Biochemist: The target is a Streptomyces acyl-CoA thioester hydrolase: MHYDDLDAMGMLHNARYPVLVERAISDFWSRYGVTMRDGRPSHPDGAIAVREMSVSYLSPVRESGAVEIRIWVERLGNTSATYRFAVVSLDGHTVHAEGHRVVIKIDLADGRPSPWSPQYTAVVEKELTGRSSAPPDEA

The starting antibody Fv, numbered sequentially along its heavy (HC) and light (LC) chains, is: VH: EVTLKESGPALVKPTQTLTLTCTFSGFSLDTFGFAVGWIRQPPGKALEWLANIDSDDEKYYNPSLKNRLTISKDTSKNQVVLTMTNMDPVDTATYYCARADAFLINVWGQGTMVTVSS VL: DIQMTQSPSSLSASVGDRVTITCLASEDIGHRLAWYQQKPGKAPKLLIYAADLLQSGVPSRFSGSGSGTDYTLTISSLQPEDFATYYCQQLDEYPWTFGGGTKVEIK

The predicted pose of the binder on its target:
């Protein structure tokens, strides 16, 4: 966490949570080779527009607090994905923020919605179901 | 159905230039996200990647081949051409073309055997 | 350049055996690893991409695991059609490089 990310009370500025979430999603996909270089995606599945973003601020993050960003896909449509996220303390007992981010894949040639590749779908279904540390769909 | 087929000479003499053509169907190399590349395999040995060309005409070469390689495309003919200069008997191999993207190499041609001998 | 060290170079196994093949990358390649099967006189066939994702039409007895530098291909119950040579390949950076291969032979 950078010094410039803190407000005058030594707490993580609320405007920084969307940036942290975006970085976490980008870092995840970079391990599969889906990246951005010079404003250009490395793969068509990286050509996305953000349709909606929500954040609920539940507990402040203090200056020395380390956090974990948890991401998963709540819903995967033909051309859209609803990411969920939670910003939590390293011990997992405090949820600092949570919310969702809706993205639409676009065709770079005409700007219209475009289907996700089968490979994108396979990665989401294997790694981003929300099953990694807890069974949230057990209910 | 996506297919790729290699064509070129089966026999090349040492020092000559090899020209191989990959003709493909079922996709376009005008479409962002795909690349076509060449991989070779000497008899009984491991696979060796040679070169890729993508939809943006970006070209990537195996540096071990000392600038012997040139790759180009003709998207109107669905063709990719590999040229390899100064052929030597150690270059005897089966040459494959293949389609790739950031995730995988998913379709291979059947390969064409090129023998380099006097 | 990223070196891919594949082991063993060959193995003998019987139908029904569990077979494990390993591949070590000389540096972290994340999930950008593929596994291929090759039979004599034929082109390689993709089995696994992204380290652990099964290609369409590939039997579920094949599985991949690992990330970073250590990767494994497992055949849970070897079948007669699985006697072949297997290769790993990294797609993290150019030049793309392959392992030396593992020949799986009838015991």
């Amino acid at each position: 966490m950078h010094y410039d990310d803190l407000d005058a009370m030594g707490m993580l500025h609320n405007a920084r949570y969307p940036v942290l979430v975006e970085r976490a999603i980008s870092d995840f996909w970079s391990r599969y080779g889906v990246t951005m270089r010079d404003g250009r995606p490395s793969h068509p599945d990286g050509a996305i527009a953000v349709r909606e973003m929500s954040v609920s601020y539940l507990s402040p993050v203090r200056e020395s607090g380390a956090v974990e960003i948890r991401i998963w896909v709540e819903r995967l449509g033909n051309t859209s994905a609803t990411y969920r996220f939670a910003v939590v303390s390293l011990d997992g007992h405090t949820v600092h923020a949570e919310g969702h981010r809706v993205v639409i894949k676009i065709d770079l040639a005409d700007g219209r919605p475009s289907p996700w590749s089968p490979q994108y779908t396979a990665v989401v279904e294997k790694e981003l179901t929300g099953r990694s540390s807890a069974p949230p769909d057990e209910a | 159905e996506v297919t790729l087929k290699e064509s070129g000479p089966a026999l090349v003499k040492p020092t000559q230039t090899l020209t191989l053509t990959c003709t493909f169907s079922g996709f376009s190399l005008d479409t962002f996200g795909f690349a076509v590349g060449w991989i070779r395999q000497p008899p009984g040995k491991a696979l060796e990647w040679l070169a890729n060309i993508d939809s943006d005409d970006e070209k990537y070469y195996n540096p071990s081949l000392k600038n012997r390689l040139t790759i180009s495309k003709d998207t109107s003919k669905n063709q990719v051409v590999l040229t390899m200069t100064n052929m030597d008997p150690v270059d005897t191999a089966t040459y494959y073309c293949a389609r790739a993207d950031a995730f995988l190499i998913n379709v291979w041609g059947q390969g064409t055997m090129v023998t380099v001998s006097s | 350049d990223i070196q891919m060290t594949q082991s063993p170079s060959s193995l003998s196994a019987s139908v029904g055996d569990r077979v494990t093949i390993t591949c070590l990358a000389s540096e972290d390649i994340g999930h950008r690893l593929a596994w291929y099967q090759q039979k004599p006189g034929k082109a390689p066939k993709l089995l696994i991409y992204a380290a652990d994702l099964l290609q369409s039409g590939v039997p579920s007895r094949f599985s991949g695991s690992g990330s970073g530098t250590d990767y494994t291909l497992t055949i849970s119950s070897l079948q007669p059609e699985d006697f072949a040579t297997y290769y790993c390949q990294q797609l993290d950076e150019y030049p793309w490089t392959f392992g030396g291969g593992t020949k799986v032979e009838i015991k």

All structures and binding outcomes here are predicted, not measured.

How would you describe the impact of LC R32->F/D52->S on binding?

Structural biologist: Strongly negative, most likely. LC R32 rests against target R31, Y32 and G33, while LC D52 lies near the like-charged target E127. Serine could ease that repulsion, but the variant cannot be placed reliably, so the cause is unclear.

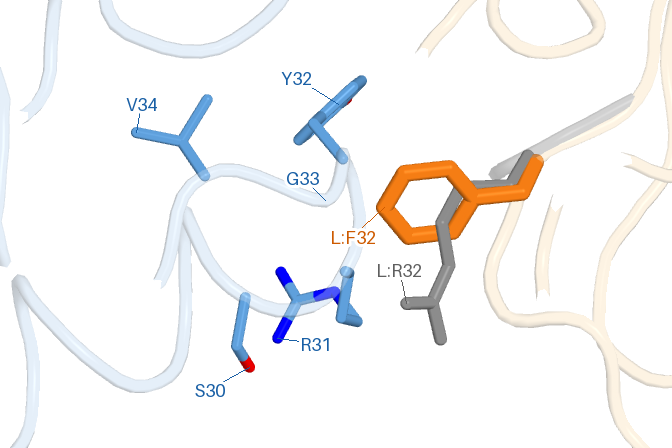
LC R32->F overlaid on the earlier pose near target R31, Y32 and G33, with the old side chain gray, the new orange and the target blue. In every panel, a dashed line is a polar contact in that particular model; only those that persist from model to model count as bonds in the text.

Biochemist: Would HC A102->V be a gain or a loss for binding?

Structural biologist: A large predicted loss. The alanine touches target H43. Valine adds branched bulk, but there is no dependable pose to show its effect.

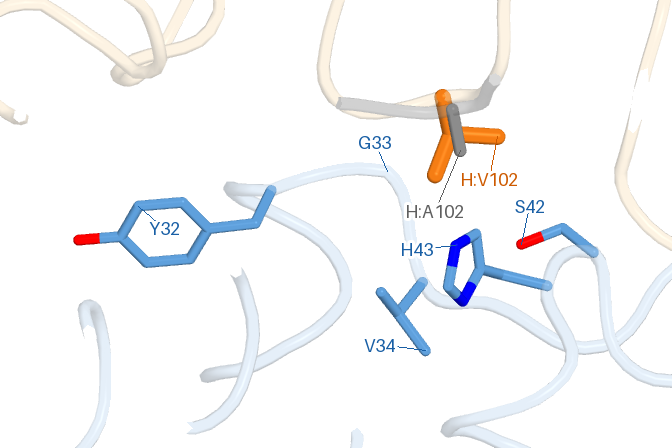
HC A102->V near target G33, S42 and H43.

Biochemist: Predict the consequence of HC A102->R/LC L53->I for target engagement.

Structural biologist: Probably much weaker engagement. A long, charged residue replaces the alanine beside target H43, and isoleucine reshapes the side chain that meets target A122, V123 and K126. Either might fit poorly; the binding mode is uncertain.

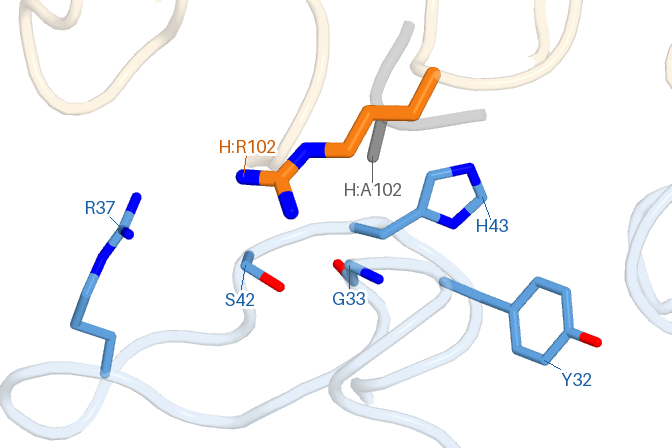
HC A102->R near target R37, S42 and H43.

Biochemist: Does HC F32->Y reduce affinity?

Structural biologist: Yes, it reduces predicted affinity. This CDR-H1 phenylalanine lies against target P41, S42, H43, P44 and L108. Tyrosine keeps only P41 and L108, suggesting its hydroxyl is hard to accommodate. A new hydrogen bond from LC R32 to the target S30 backbone does not compensate.

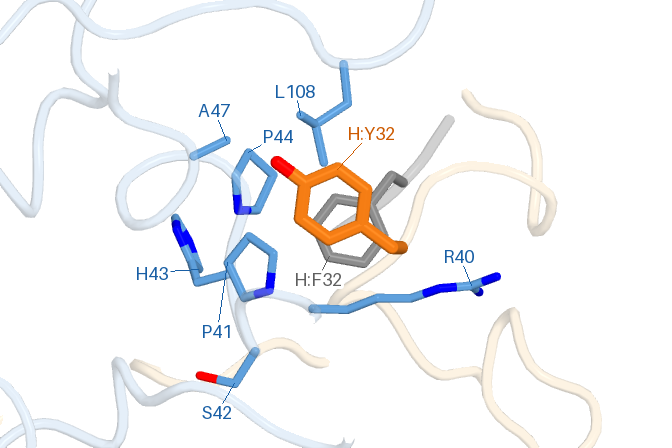
HC F32->Y near target P41, H43, P44 and L108.

Biochemist: Claim: HC S55->D/A102->V binds better than the running best. Agree or disagree?

Structural biologist: Agree, it should bind better, and it becomes the running best. In CDR-H2, HC S55 has no steady partner, whereas aspartate forms a salt bridge with target R40. Valine extends alanine's contact with target H43 to G33 and S42, and HC F32 gains contact with target R40. Since valine alone fares badly, the aspartate appears to make this combination work.

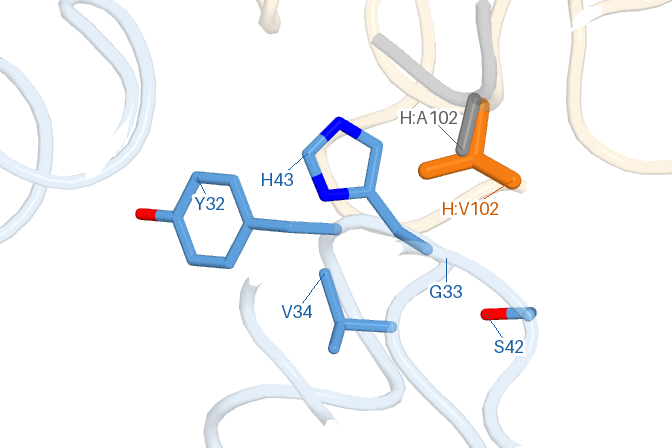
HC A102->V beside target G33, S42 and H43.

Biochemist: Might HC F32->V/V102->A be expected to bind more poorly?

Structural biologist: Yes, far poorer binding is expected. HC V32 keeps target P41 and L108 but loses R40, H43 and P44, while HC A102 loses target S42. The smaller side chains probably leave the surface underfilled, despite gains elsewhere, including a hydrogen bond from HC D101 to target H43.

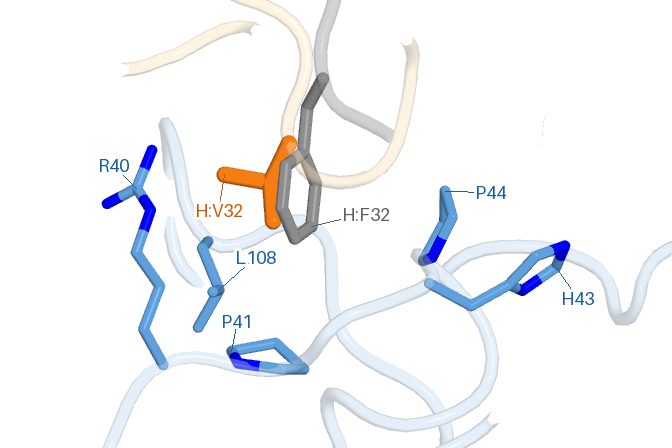
HC F32->V near target P41, P44 and L108.

Biochemist: How would you describe the impact of HC F32->N?

Structural biologist: Strongly negative, most likely. The ring's broad contact shrinks to a brush with target P44, and a new salt bridge between HC D54 and target R37 does not rescue it. A small polar amide seems a poor match for this proline and leucine surface.

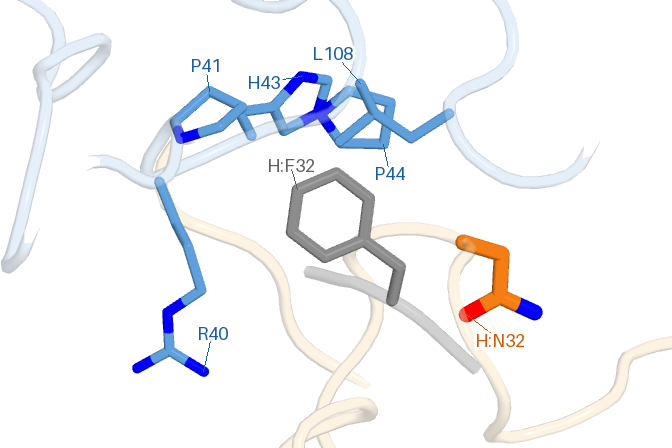
HC F32->N near target P41, P44 and L108.

Biochemist: Would HC F32->P/V102->A be a gain or a loss?

Structural biologist: A large loss, by prediction. Proline removes the aromatic ring from the patch around target P41 and constrains the backbone, while alanine offers less bulk beside target H43. With no trustworthy pose, their roles remain unresolved.

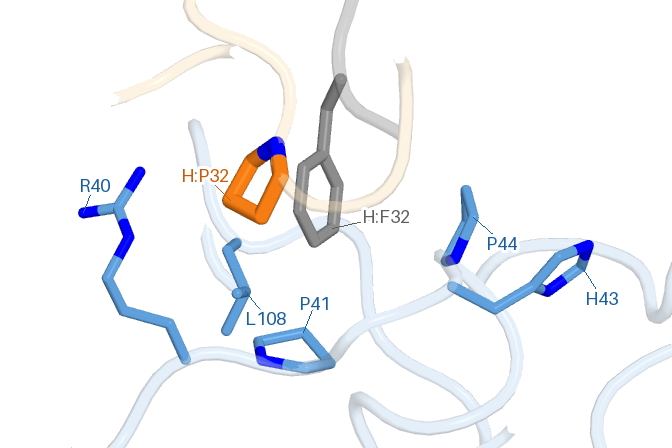
HC F32->P near target P41, H43 and P44.

Biochemist: Predict the consequence of HC D54->E/LC R32->S.

Structural biologist: Probably stronger engagement, and both mutations carry forward. HC D54 has no steady contact, but the longer glutamate forms a salt bridge with target R37. Serine only grazes target R31, Y32 and G33, where arginine rested, and LC D52 gains contact with target K126. The new bridge could help, as could removing positive charge near target R31; this trial cannot separate them.

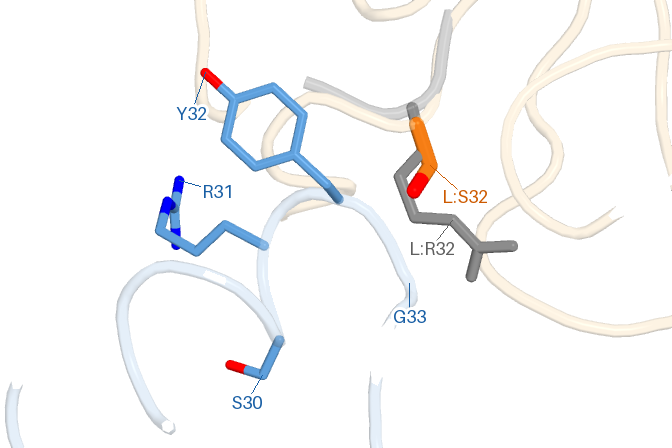
LC R32->S near target R31, Y32 and G33.

Biochemist: Does HC F32->N/D101->N reduce affinity?

Structural biologist: Yes, predicted affinity falls sharply. The variant gives up the aromatic ring and neutralizes an aspartate touching target H43. It has no reliable pose, though the earlier trial of HC F32->N suggests losing the ring could suffice.

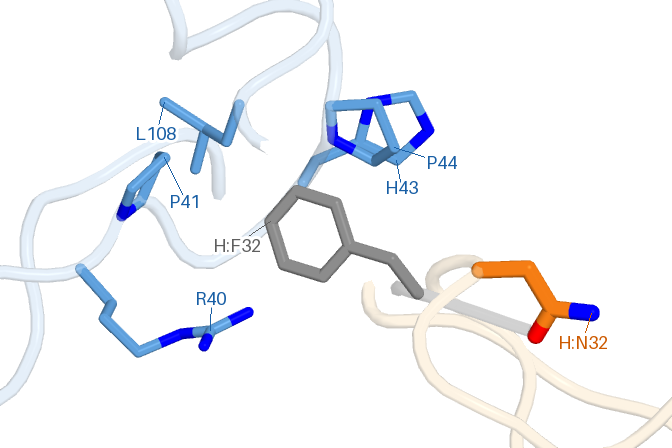
HC F32->N overlaid on the earlier pose near target P41, P44 and L108.

Biochemist: Claim: LC D28->V/L53->T binds better than the running best. Agree or disagree?

Structural biologist: Disagree; it should bind far worse. Valine forfeits the salt bridge LC D28 makes with target R31. In CDR-L2, leucine covers target A122, V123 and K126, whereas the shorter, more polar threonine only skims A122 and K126. HC V102 also loses target S42. Both lost charge pairing and thinner packing may contribute.

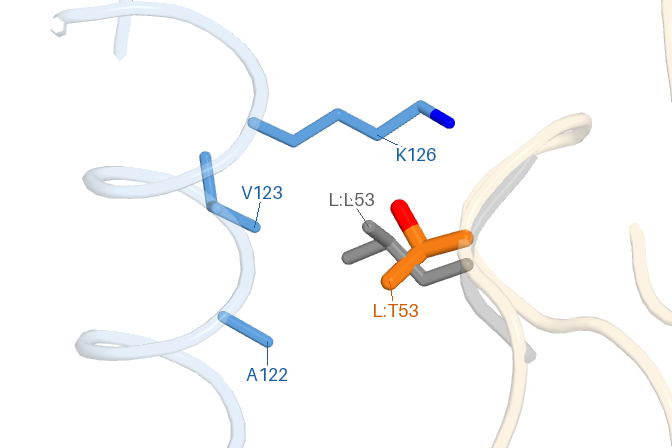
LC L53->T near target A122, V123 and K126.

Biochemist: Might HC V102->L/LC I29->D bind more poorly?

Structural biologist: Yes, much poorer binding is expected. Leucine might crowd valine's site at target G33, S42 and H43. LC I29 hardly meets target R31, but a charge there could disturb CDR-L1. Without a credible pose, both ideas are conjecture.

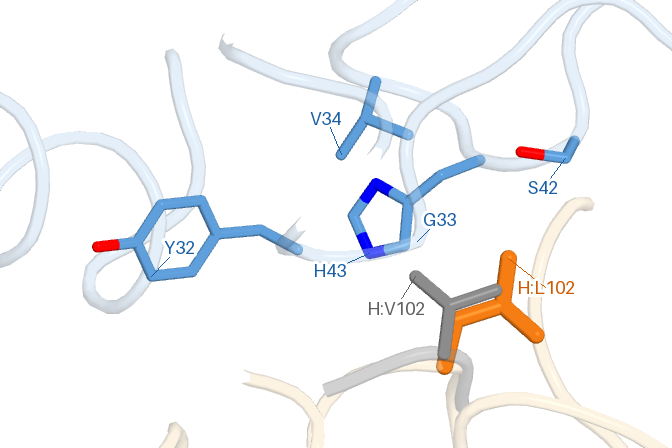
HC V102->L near target G33, S42 and H43.

Biochemist: How would you describe the impact of LC G30->D?

Structural biologist: Strongly negative, most likely. The glycine brushes target R31, so an acid looks attractive, yet no convincing complex emerges. Perhaps the loop depends on glycine's small size or backbone freedom.

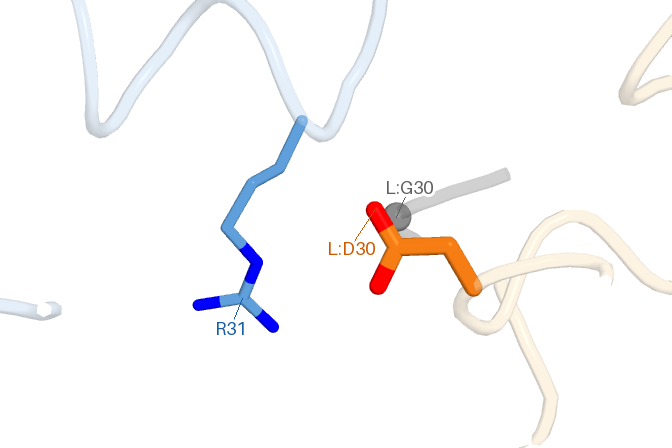
LC G30->D near target R31.

Biochemist: Would LC I29->Q/G30->Q be a gain or a loss?

Structural biologist: A predicted loss. Both original residues graze target R31; LC Q30 now lies against it, while LC Q29 has no steady contact. Target R31 loses its salt bridge to LC D28 and its backbone-to-backbone hydrogen bond with LC H31, though another hydrogen bond to that histidine forms. The exchange seems unfavorable.

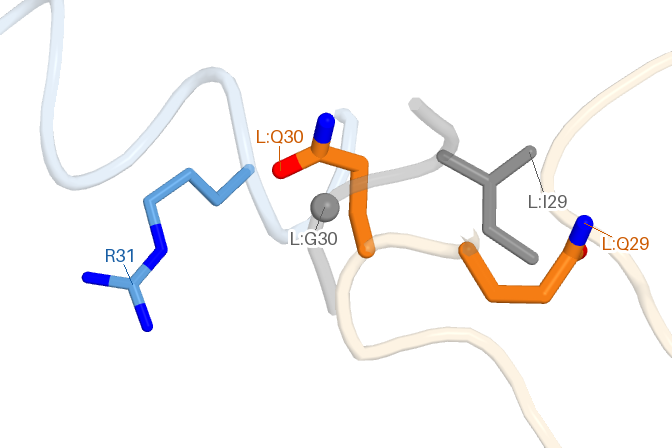
LC I29->Q/G30->Q near target R31.

Biochemist: Predict the consequence of HC L104->H/LC S32->W.

Structural biologist: Probably much weaker engagement. Histidine replaces a leucine touching target Q119, and tryptophan adds bulk where serine skims target R31, Y32 and G33. Crowding is plausible, and would fit the earlier phenylalanine at LC position 32, but neither aromatic is tested alone or placed confidently.

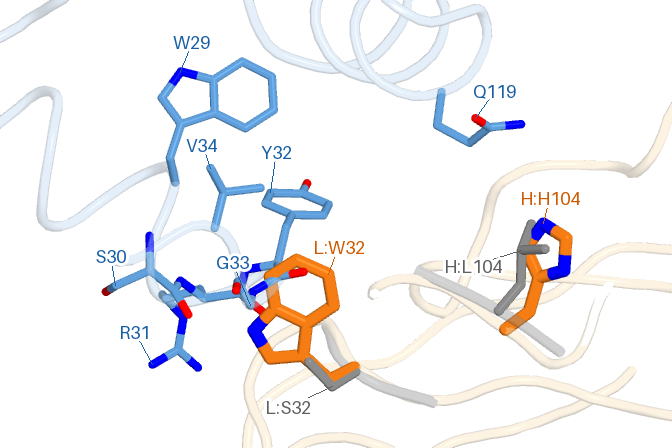
HC L104->H/LC S32->W overlaid on the earlier pose near target R31, Y32, G33 and Q119.

Biochemist: Does HC L104->G reduce affinity?

Structural biologist: No, it raises predicted affinity and joins the running best. Glycine gives up leucine's contact with target Q119, HC D101 loses target H43, and HC F103 loses target V34. These contacts don't explain the gain; CDR-H3 may simply be less strained.

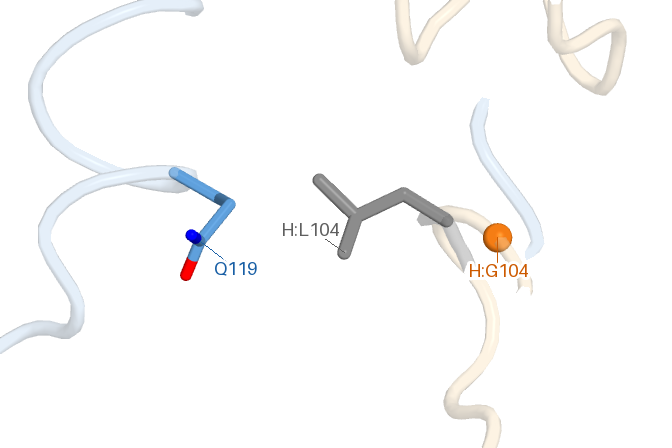
HC L104->G near target Q119.

Biochemist: Which design ranks highest overall?

Structural biologist: The one carrying HC D54->E/S55->D/A102->V/L104->G and LC R32->S. It has a confidently modelled interface and is predicted to bind far better than the start: VH: EVTLKESGPALVKPTQTLTLTCTFSGFSLDTFGFAVGWIRQPPGKALEWLANIEDDDEKYYNPSLKNRLTISKDTSKNQVVLTMTNMDPVDTATYYCARADVFGINVWGQGTMVTVSS VL: DIQMTQSPSSLSASVGDRVTITCLASEDIGHSLAWYQQKPGKAPKLLIYAADLLQSGVPSRFSGSGSGTDYTLTISSLQPEDFATYYCQQLDEYPWTFGGGTKVEIK

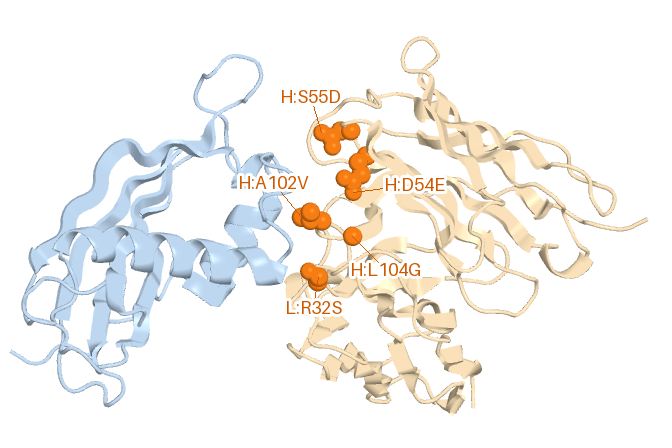
The final complex, with the target pale blue, the binder pale orange and side chains that differ from the start as orange spheres.

Biochemist: What does this target want from a binder?

Structural biologist: The predictions favor acids facing its arginines: HC E54 at target R37, HC D55 at target R40 and LC D28 at target R31. For packing, they favor HC F32 across target P41, P44 and L108, and LC L53 against target A122, V123 and K126. HC V102 suits the site beside target H43 when HC D55 accompanies it.

The aromatic HC F103 and LC Y49 meet target Q119, LC A50 touches target Y32, and LC H31 hydrogen-bonds to the backbone of target R31, though no trial varies these.

The predictions also favor small residues at HC 104, LC 30 and LC 32. They argue against replacing HC F32, even with tyrosine, and, less certainly because those mutations come in pairs, against anything larger than valine at HC 102 or a polar residue at LC 29.